# A minibinder against an Imm1 family immunity protein

A tryptophan on a β-strand is the landmark of this site on the target, an Imm1 family immunity protein from Allokutzneria. The site also takes in neighbouring strands and several loops, one rich in aromatic residues and another in charged ones.

The target sequence is: MIDVIFRDLSTSDGRQVGLQARTADDVEQVIDALAQPKSASGMVTHDGRELWEGKYPDHELVVVIDGELDLGALYYWDRDTPRARTLGPGGGPDFEDENVDFPPASWLPRAQIANALAEFIATGHRPTCVTWQAIPQTW

The starting binder, 63 residues long, is: LNEKDVMFSVIYYEGLWFIIIRLVENNKILAGKELPEGTSYDDALAEGKRYLKEWIAEERRRQ

Predicted starting complex, target first:
Amino acid sequence: MIDVIFRDLSTSDGRQVGLQARTADDVEQVIDALAQPKSASGMVTHDGRELWEGKYPDHELVVVIDGELDLGALYYWDRDTPRARTLGPGGGPDFEDENVDFPPASWLPRAQIANALAEFIATGHRPTCVTWQAIPQTW
Amino acid sequence: LNEKDVMFSVIYYEGLWFIIIRLVENNKILAGKELPEGTSYDDALAEGKRYLKEWIAEERRRQ
């Protein structure tokens, strides 16, 4: 099971929205919510991973959906997997918020992002059904 | 230890916000902090910035 939290920026205070996903139908509901025009980046955690030092989550997945273009992008790291973004054909939007930066080459068809989230639910590891690019060390 | 060598993440897990300090190079986790129930995302982000700064200062004293 994954937890997803994002801000609904159509509200004056940026109300937090929490969703959970266990099934492919749940993943589609999450993606539909993130595809809304004023939805911020979704921060995702998996409940099946071992906690670092028995206390702390050891991973982060961030998802953005552009509902007008039917594109999405992922950012991922865990204790064993260096941080990376998805790698697409280019020509996507240049997205940035407080959580994540997705250059034009980050974006994939929305259906591939759905498949990646479903794989993450099943494995608790970085999805293999999409291509990843390393994030350069920059300040 | 330089500020550019480490980063923090704000992570929502099981109803609570956590701050995780990690190496930029390989994501080795160096420290974590659980925040109180009811902490907002904006307050968690502010605490992440504060905690990283203090963690770096403390780590430098040990060198």
């Amino acid at each position: 099971m994954i937890d997803v939290i994002f801000r609904d920026l159509s509200t004056s205070d940026g109300r937090q929205v929490g969703l959970q996903a266990r099934t492919a139908d749940d993943v589609e509901q999450v993606i539909d919510a993130l595809a809304q025009p004023k939805s911020a980046s979704g921060m995702v955690t998996h409940d099946g991973r071992e906690l670092w030092e028995g206390k702390y989550p050891d991973h982060e997945l961030v998802v953005v959906i552009d509902g007008e273009l039917d594109l999405g992008a992922l950012y991922y790291w865990d204790r064993d997997t260096p941080r990376a973004r998805t790698l697409g054909p280019g020509g996507g939007p240049d997205f940035e918020d407080e959580n994540v930066d997705f250059p034009p080459a980050s974006w994939l068809p929305r259906a591939q992002i759905a498949n990646a989230l479903a794989e993450f639910i099943a494995t608790g590891h970085r999805p293999t059904c999409v291509t990843w690019q390393a994030i350069p060390q920059t300040w | 230890l330089n500020e550019k060598d480490v980063m923090f993440s704000v992570i929502y897990y099981e109803g609570l916000w956590f701050i995780i300090i990690r190496l930029v190079e390989n994501n080795k986790i160096l420290a974590g902090k659980e925040l109180p129930e009811g902490t907002s995302y904006d307050d968690a982000l502010a605490e992440g910035k504060r905690y990283l700064k203090e963690w770096i200062a403390e780590e430098r004293r040990r060198q």

All structures and binding effects described here are inferred by computation, and none has been measured.

That tryptophan is target Trp77, and at the start it meets binder Ile11, Arg22, Asn27 and Ile29. Binder Phe18 and Ile20 lie against the target loop carrying Tyr56, while the binder's helix reaches target Arg7, Glu98 and Asn99. Each variant is made from the template, the best design so far, and compared with it.

## 1. Leu30Val

Leu30Val, on the binder's third strand, gives a predicted gain and becomes the template. Leucine and valine both only graze target Trp52, so direct contact does not explain it. Valine's preference for β-strands may help set the adjoining loop, where binder Asn27 trades its contact with target Trp77 for a hydrogen bond to the Asp78 backbone.

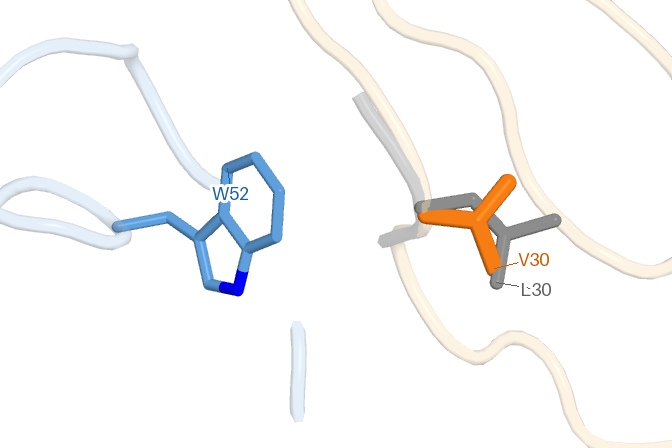
Leu30Val beside target Trp52, with the old side chain in gray, the new one in orange and the target in blue. Throughout, dashed lines are the polar contacts of just the one model drawn; the description keeps to bonds found in a majority of the models.

## 2. Leu23Phe and Asn27Ser

With Leu23Phe and Asn27Ser, predicted affinity increases, and both are carried forward. Position 23, on the second strand, has no consistent target contact either way. In the loop, Asn27 hydrogen-bonds to the backbone of target Asp78 and Thr81 and touches Pro82; serine bonds to the backbone of Thr81 and Arg83 and rests against Trp77.

Next door, binder Lys28 gains a salt bridge to target Asp80 and a hydrogen bond to the Arg79 backbone. The shorter serine plausibly lets the two loops fit more closely, although neither mutation can be credited alone.

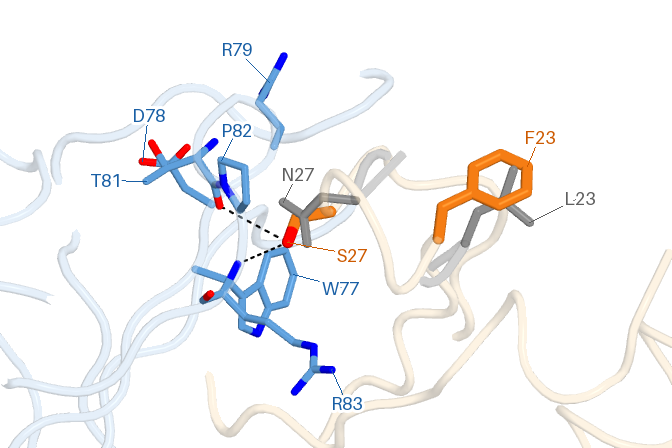
Asn27Ser and Leu23Phe, with the target segment from Trp77 to Arg83.

## 3. Tyr12Phe and Val30Leu

Combining Tyr12Phe with the reversion Val30Leu leaves predicted affinity about the same, and the template stands. Either ring at position 12, on the first strand, lies against target Ile5, though the backbone hydrogen bond to Thr45 is missing here. Leu30 again just brushes target Trp52, and valine's earlier advantage does not show in this setting.

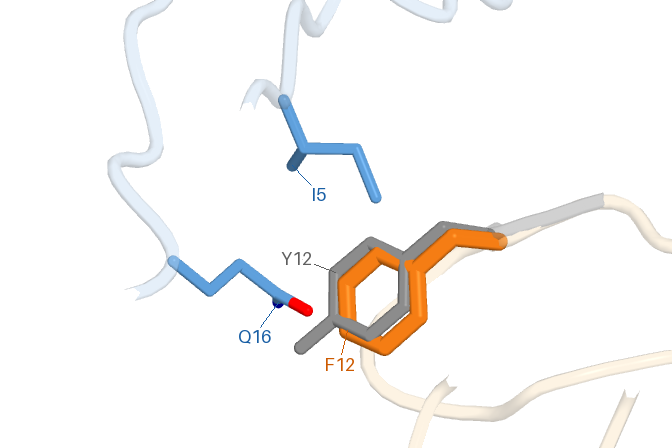
Tyr12Phe near target Ile5 and Gln16.

## 4. Ile20Trp and Gly32Phe

Ile20Trp with Gly32Phe brings a large predicted loss and is discarded. In the template, Ile20 on the second strand sits against target Tyr56 and Trp77, while Gly32 on the third hydrogen-bonds through its backbone to Tyr56. The variant cannot be placed reliably on the target, so there are no new contacts to read. Added bulk near Tyr56 could be holding the surfaces apart.

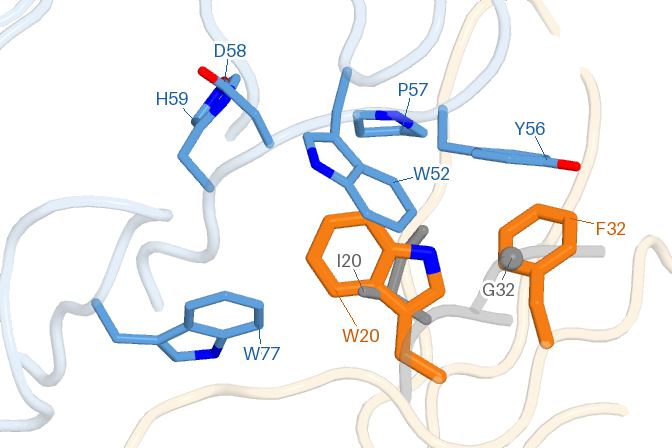
Ile20Trp and Gly32Phe, with target residues including Trp52, Tyr56 and Trp77.

## 5. Ile20Trp

Ile20Trp alone makes a far poorer predicted binder, so isoleucine stays. Again the model finds no convincing arrangement of the complex. This mutation is thus enough to cause the damage, which leaves the effect of Gly32Phe unknown. I infer that the space by target Tyr56 and Trp77 takes a compact aliphatic side chain but cannot hold an indole.

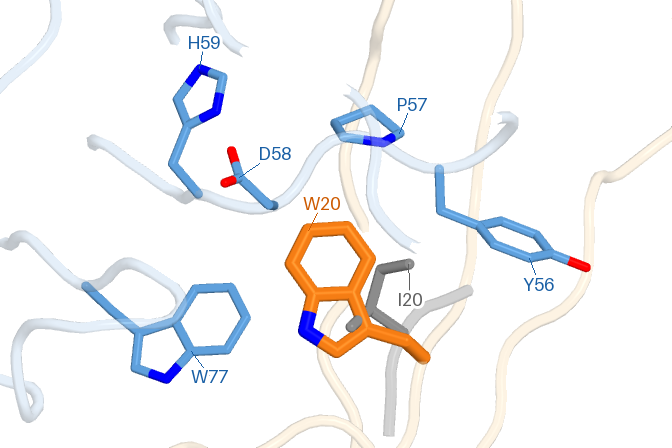
Ile20Trp with target Tyr56, Pro57, Asp58, His59 and Trp77.

## 6. Ser9Tyr and Phe18Val

With Ser9Tyr and Phe18Val, predicted affinity decreases sharply, and neither is kept. Ser9, on the first strand, normally hydrogen-bonds to target Glu60, and Phe18, on the second, covers Tyr56 and Pro57. The variant's placement is too uncertain to interpret. Tyrosine may crowd a small site, or valine may leave the target's rings uncovered; the pair does not separate these possibilities.

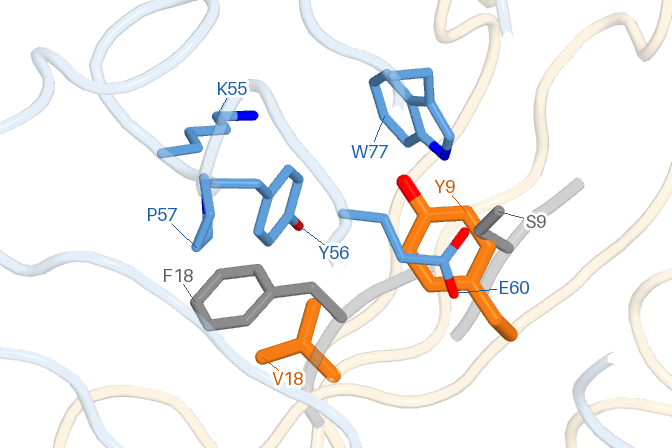
Ser9Tyr and Phe18Val, with target Lys55, Tyr56, Pro57, Glu60 and Trp77.

## 7. Val10Ile and Ser27Pro

The variant carrying Val10Ile and Ser27Pro is about as likely to bind, by the model, and is not adopted. Position 10 remains at the fringe of target Glu60. Proline gives up serine's hydrogen bonds but nestles against target Asp78, Arg79, Thr81 and Pro82, while binder Glu25 gains a salt bridge to Arg83. These new contacts may offset the lost ones.

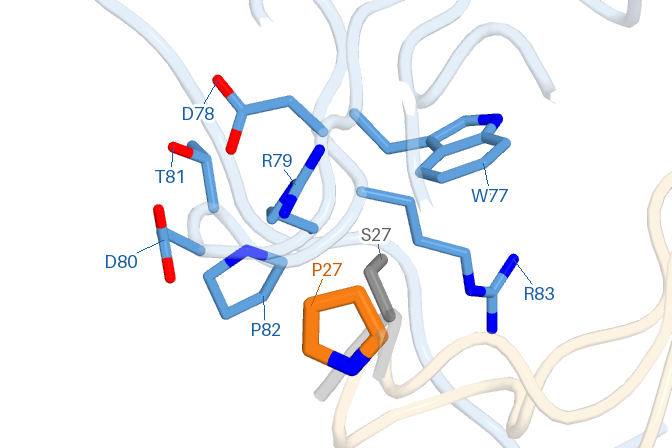
Ser27Pro beside target residues Trp77 through Arg83.

## 8. Gly32His and Leu45Asn

Gly32His and Leu45Asn together produce a predicted loss and are dropped. Histidine touches target Trp52 and Tyr56 and hydrogen-bonds to Glu53 and Tyr56, but binder Ile20 loses Tyr56 and binder Tyr13 loses Thr45. On the helix, asparagine keeps little of leucine's contact with target Glu98, and it is also a weaker helix former. Either mutation could be responsible, despite the added contacts at position 32.

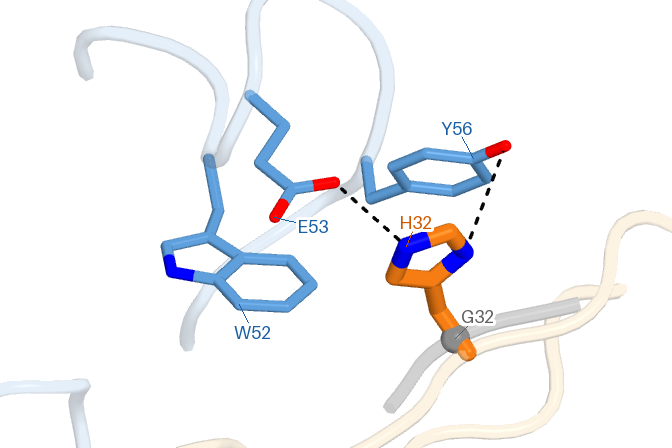
Gly32His with target Trp52, Glu53 and Tyr56.

## 9. Arg22Gln

Arg22Gln, on the second strand, makes no appreciable difference to predicted affinity, and the template keeps arginine. Glutamine still lies against target Trp77 but lacks the hydrogen bond to Tyr75. Binder Ser9 also loses its bond to target Glu60. Neither bond, nor the positive charge at position 22, looks essential.

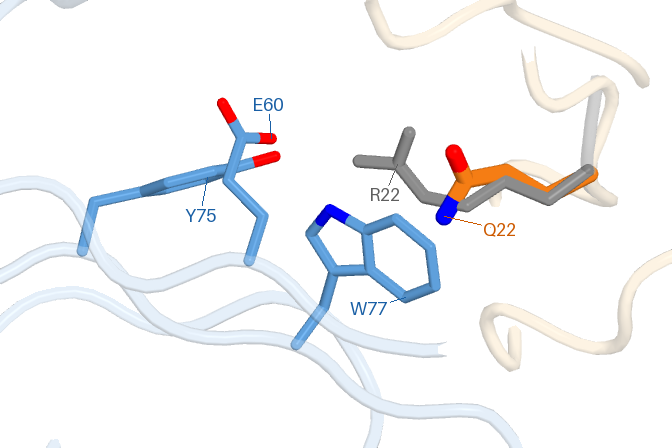
Arg22Gln near target Glu60, Tyr75 and Trp77.

## 10. Ile11Val and Ser27Lys

Ile11Val with Ser27Lys is a poorer predicted binder and is set aside. On the first strand, valine keeps target Pro57 but exchanges Trp77 for Glu60. Lys27 reaches target Asp80, Thr81 and Pro82 and bonds to the Asp80 backbone, giving up serine's hydrogen bonds and its contact with Trp77. A long, flexible side chain may be costly to order in this loop, but this pair alone cannot assign the blame.

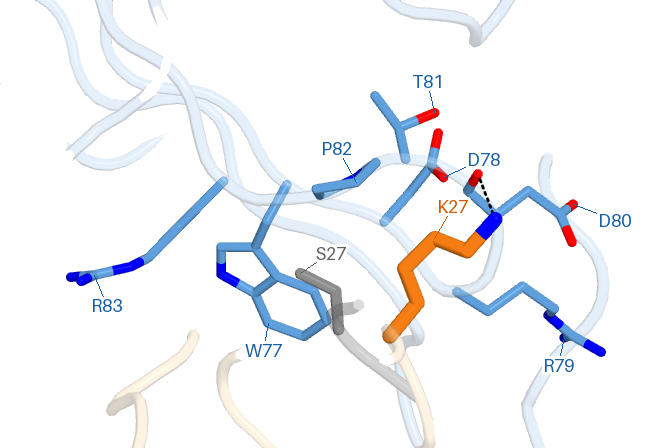
Ser27Lys alongside the target stretch from Trp77 to Arg83.

## 11. Phe18Gly and Ile29Val

Phe18Gly and Ile29Val make the design much less likely to bind, by the model, and the template is retained. Glycine loses the ring's contacts with target Tyr56 and Pro57. In the binder's loop, Val29 keeps target Trp52 and Trp77 but no longer reaches Asp58. I suspect mainly position 18, since glycine both empties the site and tends to destabilize a strand, though the mutations are not separated.

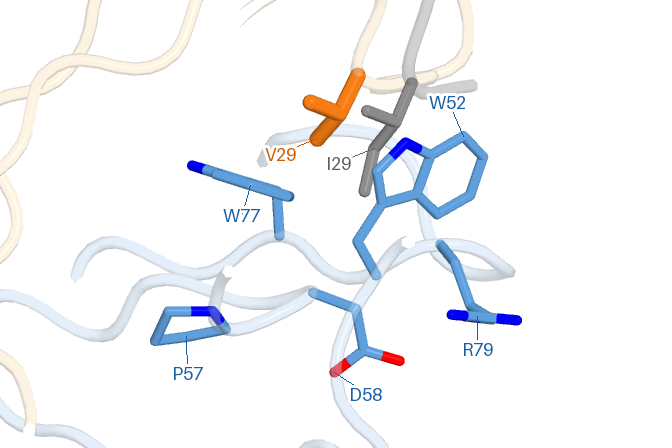
Ile29Val among target Trp52, Pro57, Asp58, Trp77 and Arg79.

## 12. Ile29Met and Tyr41Leu

Ile29Met plus Tyr41Leu gives neither a predicted gain nor a loss, and is not carried forward. Methionine, hydrophobic and adaptable, meets the same target residues as isoleucine: Trp52, Asp58 and Trp77. On the helix, Leu41 keeps target Arg7 but loses Met43 and the hydrogen bond to Asn99, suggesting that those contacts contribute little.

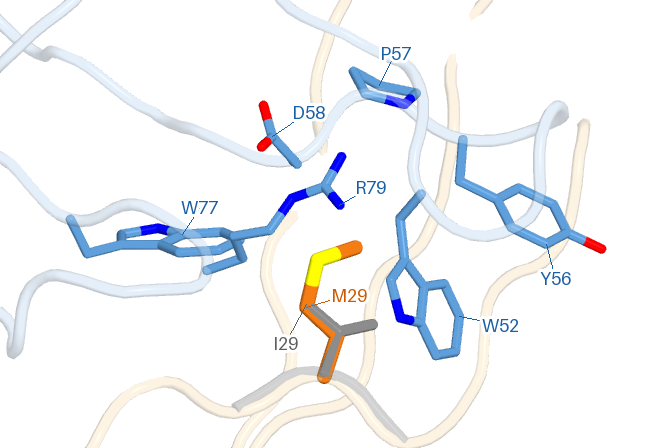
Ile29Met with target residues including Trp52, Asp58 and Trp77.

## 13. Ala31Leu and Tyr41Glu

After Ala31Leu and Tyr41Glu, predicted affinity is essentially level, so the template stays. Position 31, on the third strand, only skims target Trp52 with either side chain. Glu41 keeps a hydrogen bond to target Asn99, but loses the ring's contacts with Arg7 and Met43 and brings a negative charge close to Glu98. Tolerance of even this suggests a permissive part of the interface.

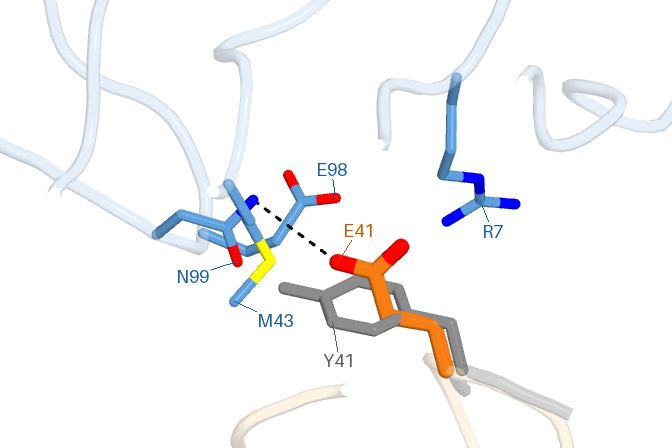
Tyr41Glu with target Arg7, Met43, Glu98 and Asn99.

## 14. Phe18His and Gly32Ala

Phe18His with Gly32Ala is a comparable predicted binder and does not replace the template. Histidine covers target Tyr56 and Pro57 as phenylalanine does. Set against the valine and glycine variants, this suggests that a flat ring is what position 18 needs. Ala32 trades glycine's backbone hydrogen bond for contact with target Trp52 and Tyr56, while binder Ile20 loses touch with Tyr56.

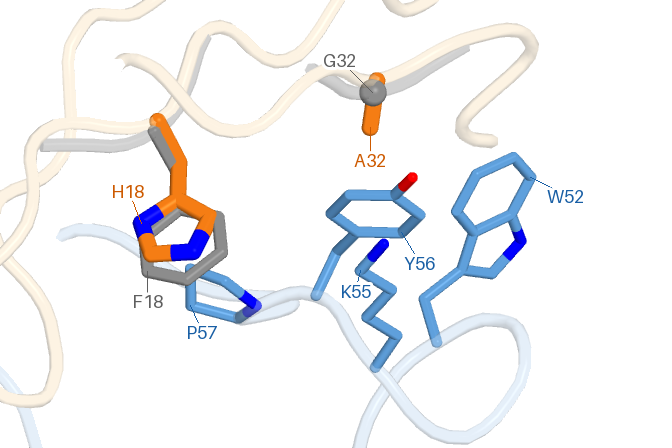
Phe18His and Gly32Ala beside target Trp52, Lys55, Tyr56 and Pro57.

## 15. Tyr12Phe

Tyr12Phe by itself leaves predicted affinity about where it is, and tyrosine stays. The contact with target Ile5 and the backbone hydrogen bond to Thr45 both survive, so the hydroxyl appears dispensable. This also implies that the reversion to Leu30 in variant 3 is close to neutral.

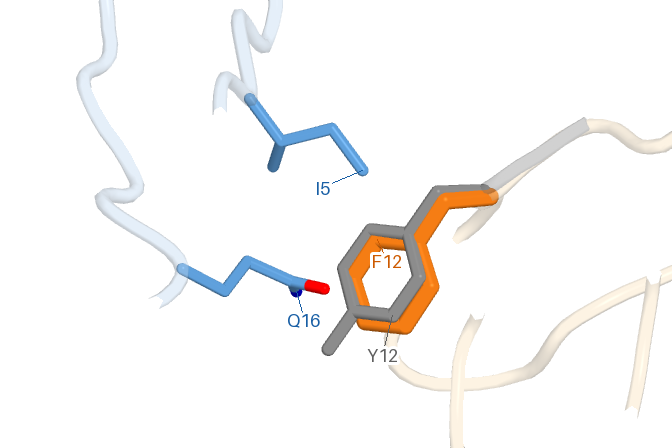
Tyr12Phe with target Ile5 and Gln16.

## 16. Ile11Val and Gly32Ala

Pairing Ile11Val with Gly32Ala yields no clear predicted change, and neither is adopted. Val11 again meets target Pro57 and Glu60, and binder Ser9 takes up contact with Trp77. Ala32 again rests against target Trp52 and Tyr56. Since valine is tolerated here, Ser27Lys becomes the likelier cause of the predicted loss in variant 10.

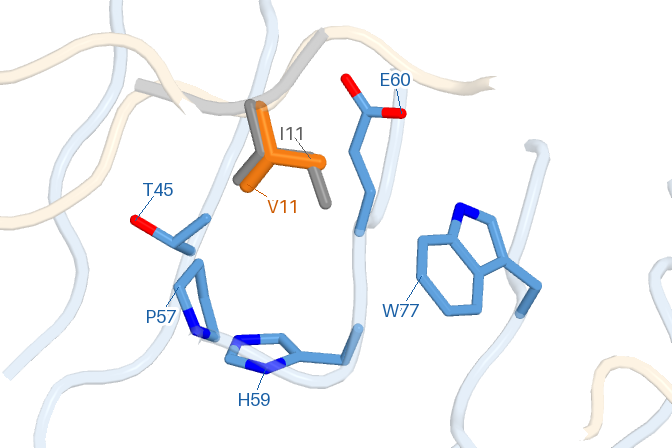
Ile11Val among target Thr45, Pro57, His59, Glu60 and Trp77.

## 17. Ile29Met

With Ile29Met alone, the design is about equally likely to bind, by the model, and isoleucine is retained. Contacts with target Trp52, Asp58 and Trp77 are all preserved. Hydrophobic reach between the two tryptophans seems to matter more than side-chain branching.

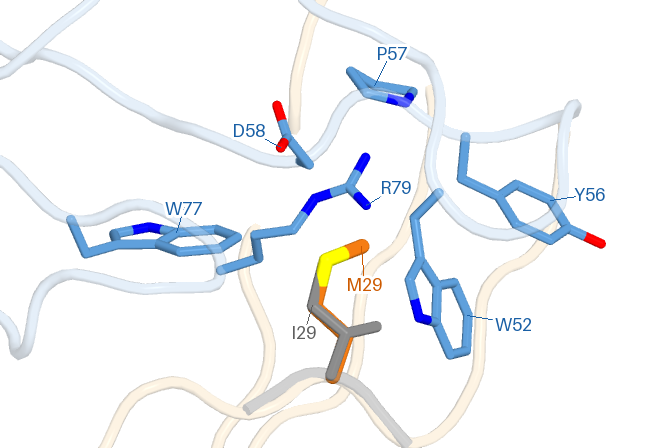
Ile29Met and its target neighbours, including Trp52, Asp58 and Trp77.

## What the predictions favor

The best design is variant 2, which carries Leu23Phe, Asn27Ser and Leu30Val. It is a far better predicted binder than the start, and its interface is modelled with confidence.

Its sequence is: LNEKDVMFSVIYYEGLWFIIIRFVENSKIVAGKELPEGTSYDDALAEGKRYLKEWIAEERRRQ

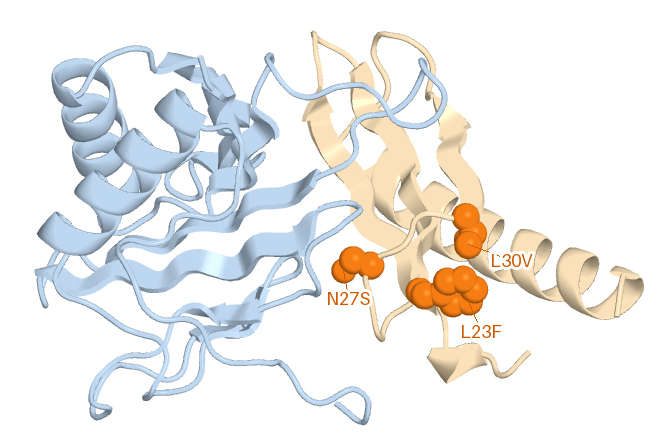
The final complex, with the target in pale blue, the binder in pale orange and the side chains changed by Leu23Phe, Asn27Ser and Leu30Val as orange spheres.

The predictions favor a closely fitted, mostly hydrophobic surface over target Trp52, Tyr56, Pro57 and Trp77. On the binder, that means a compact aliphatic residue at position 20, a flat ring such as phenylalanine or histidine at 18, isoleucine or methionine at 29, and isoleucine or valine at 11. The rings at 12 and 13 extend this surface toward target Ile5, Thr45 and Leu51.

Against the target segment from Asp78 to Arg83, the model favors a small residue at binder position 27. Serine hydrogen-bonds to the target backbone, with binder Lys28 pairing with Asp80, and proline does about as well. Binder positions 22, 31 and 41 accept the substitutions tried, and the benefit of Val30 seems to depend on context.

The clearest thing to avoid is tryptophan at position 20. Paired mutations also argue, less directly, against removing the ring at 18, putting tyrosine at 9 or lysine at 27, enlarging 32 beyond alanine, or replacing Leu45 with asparagine.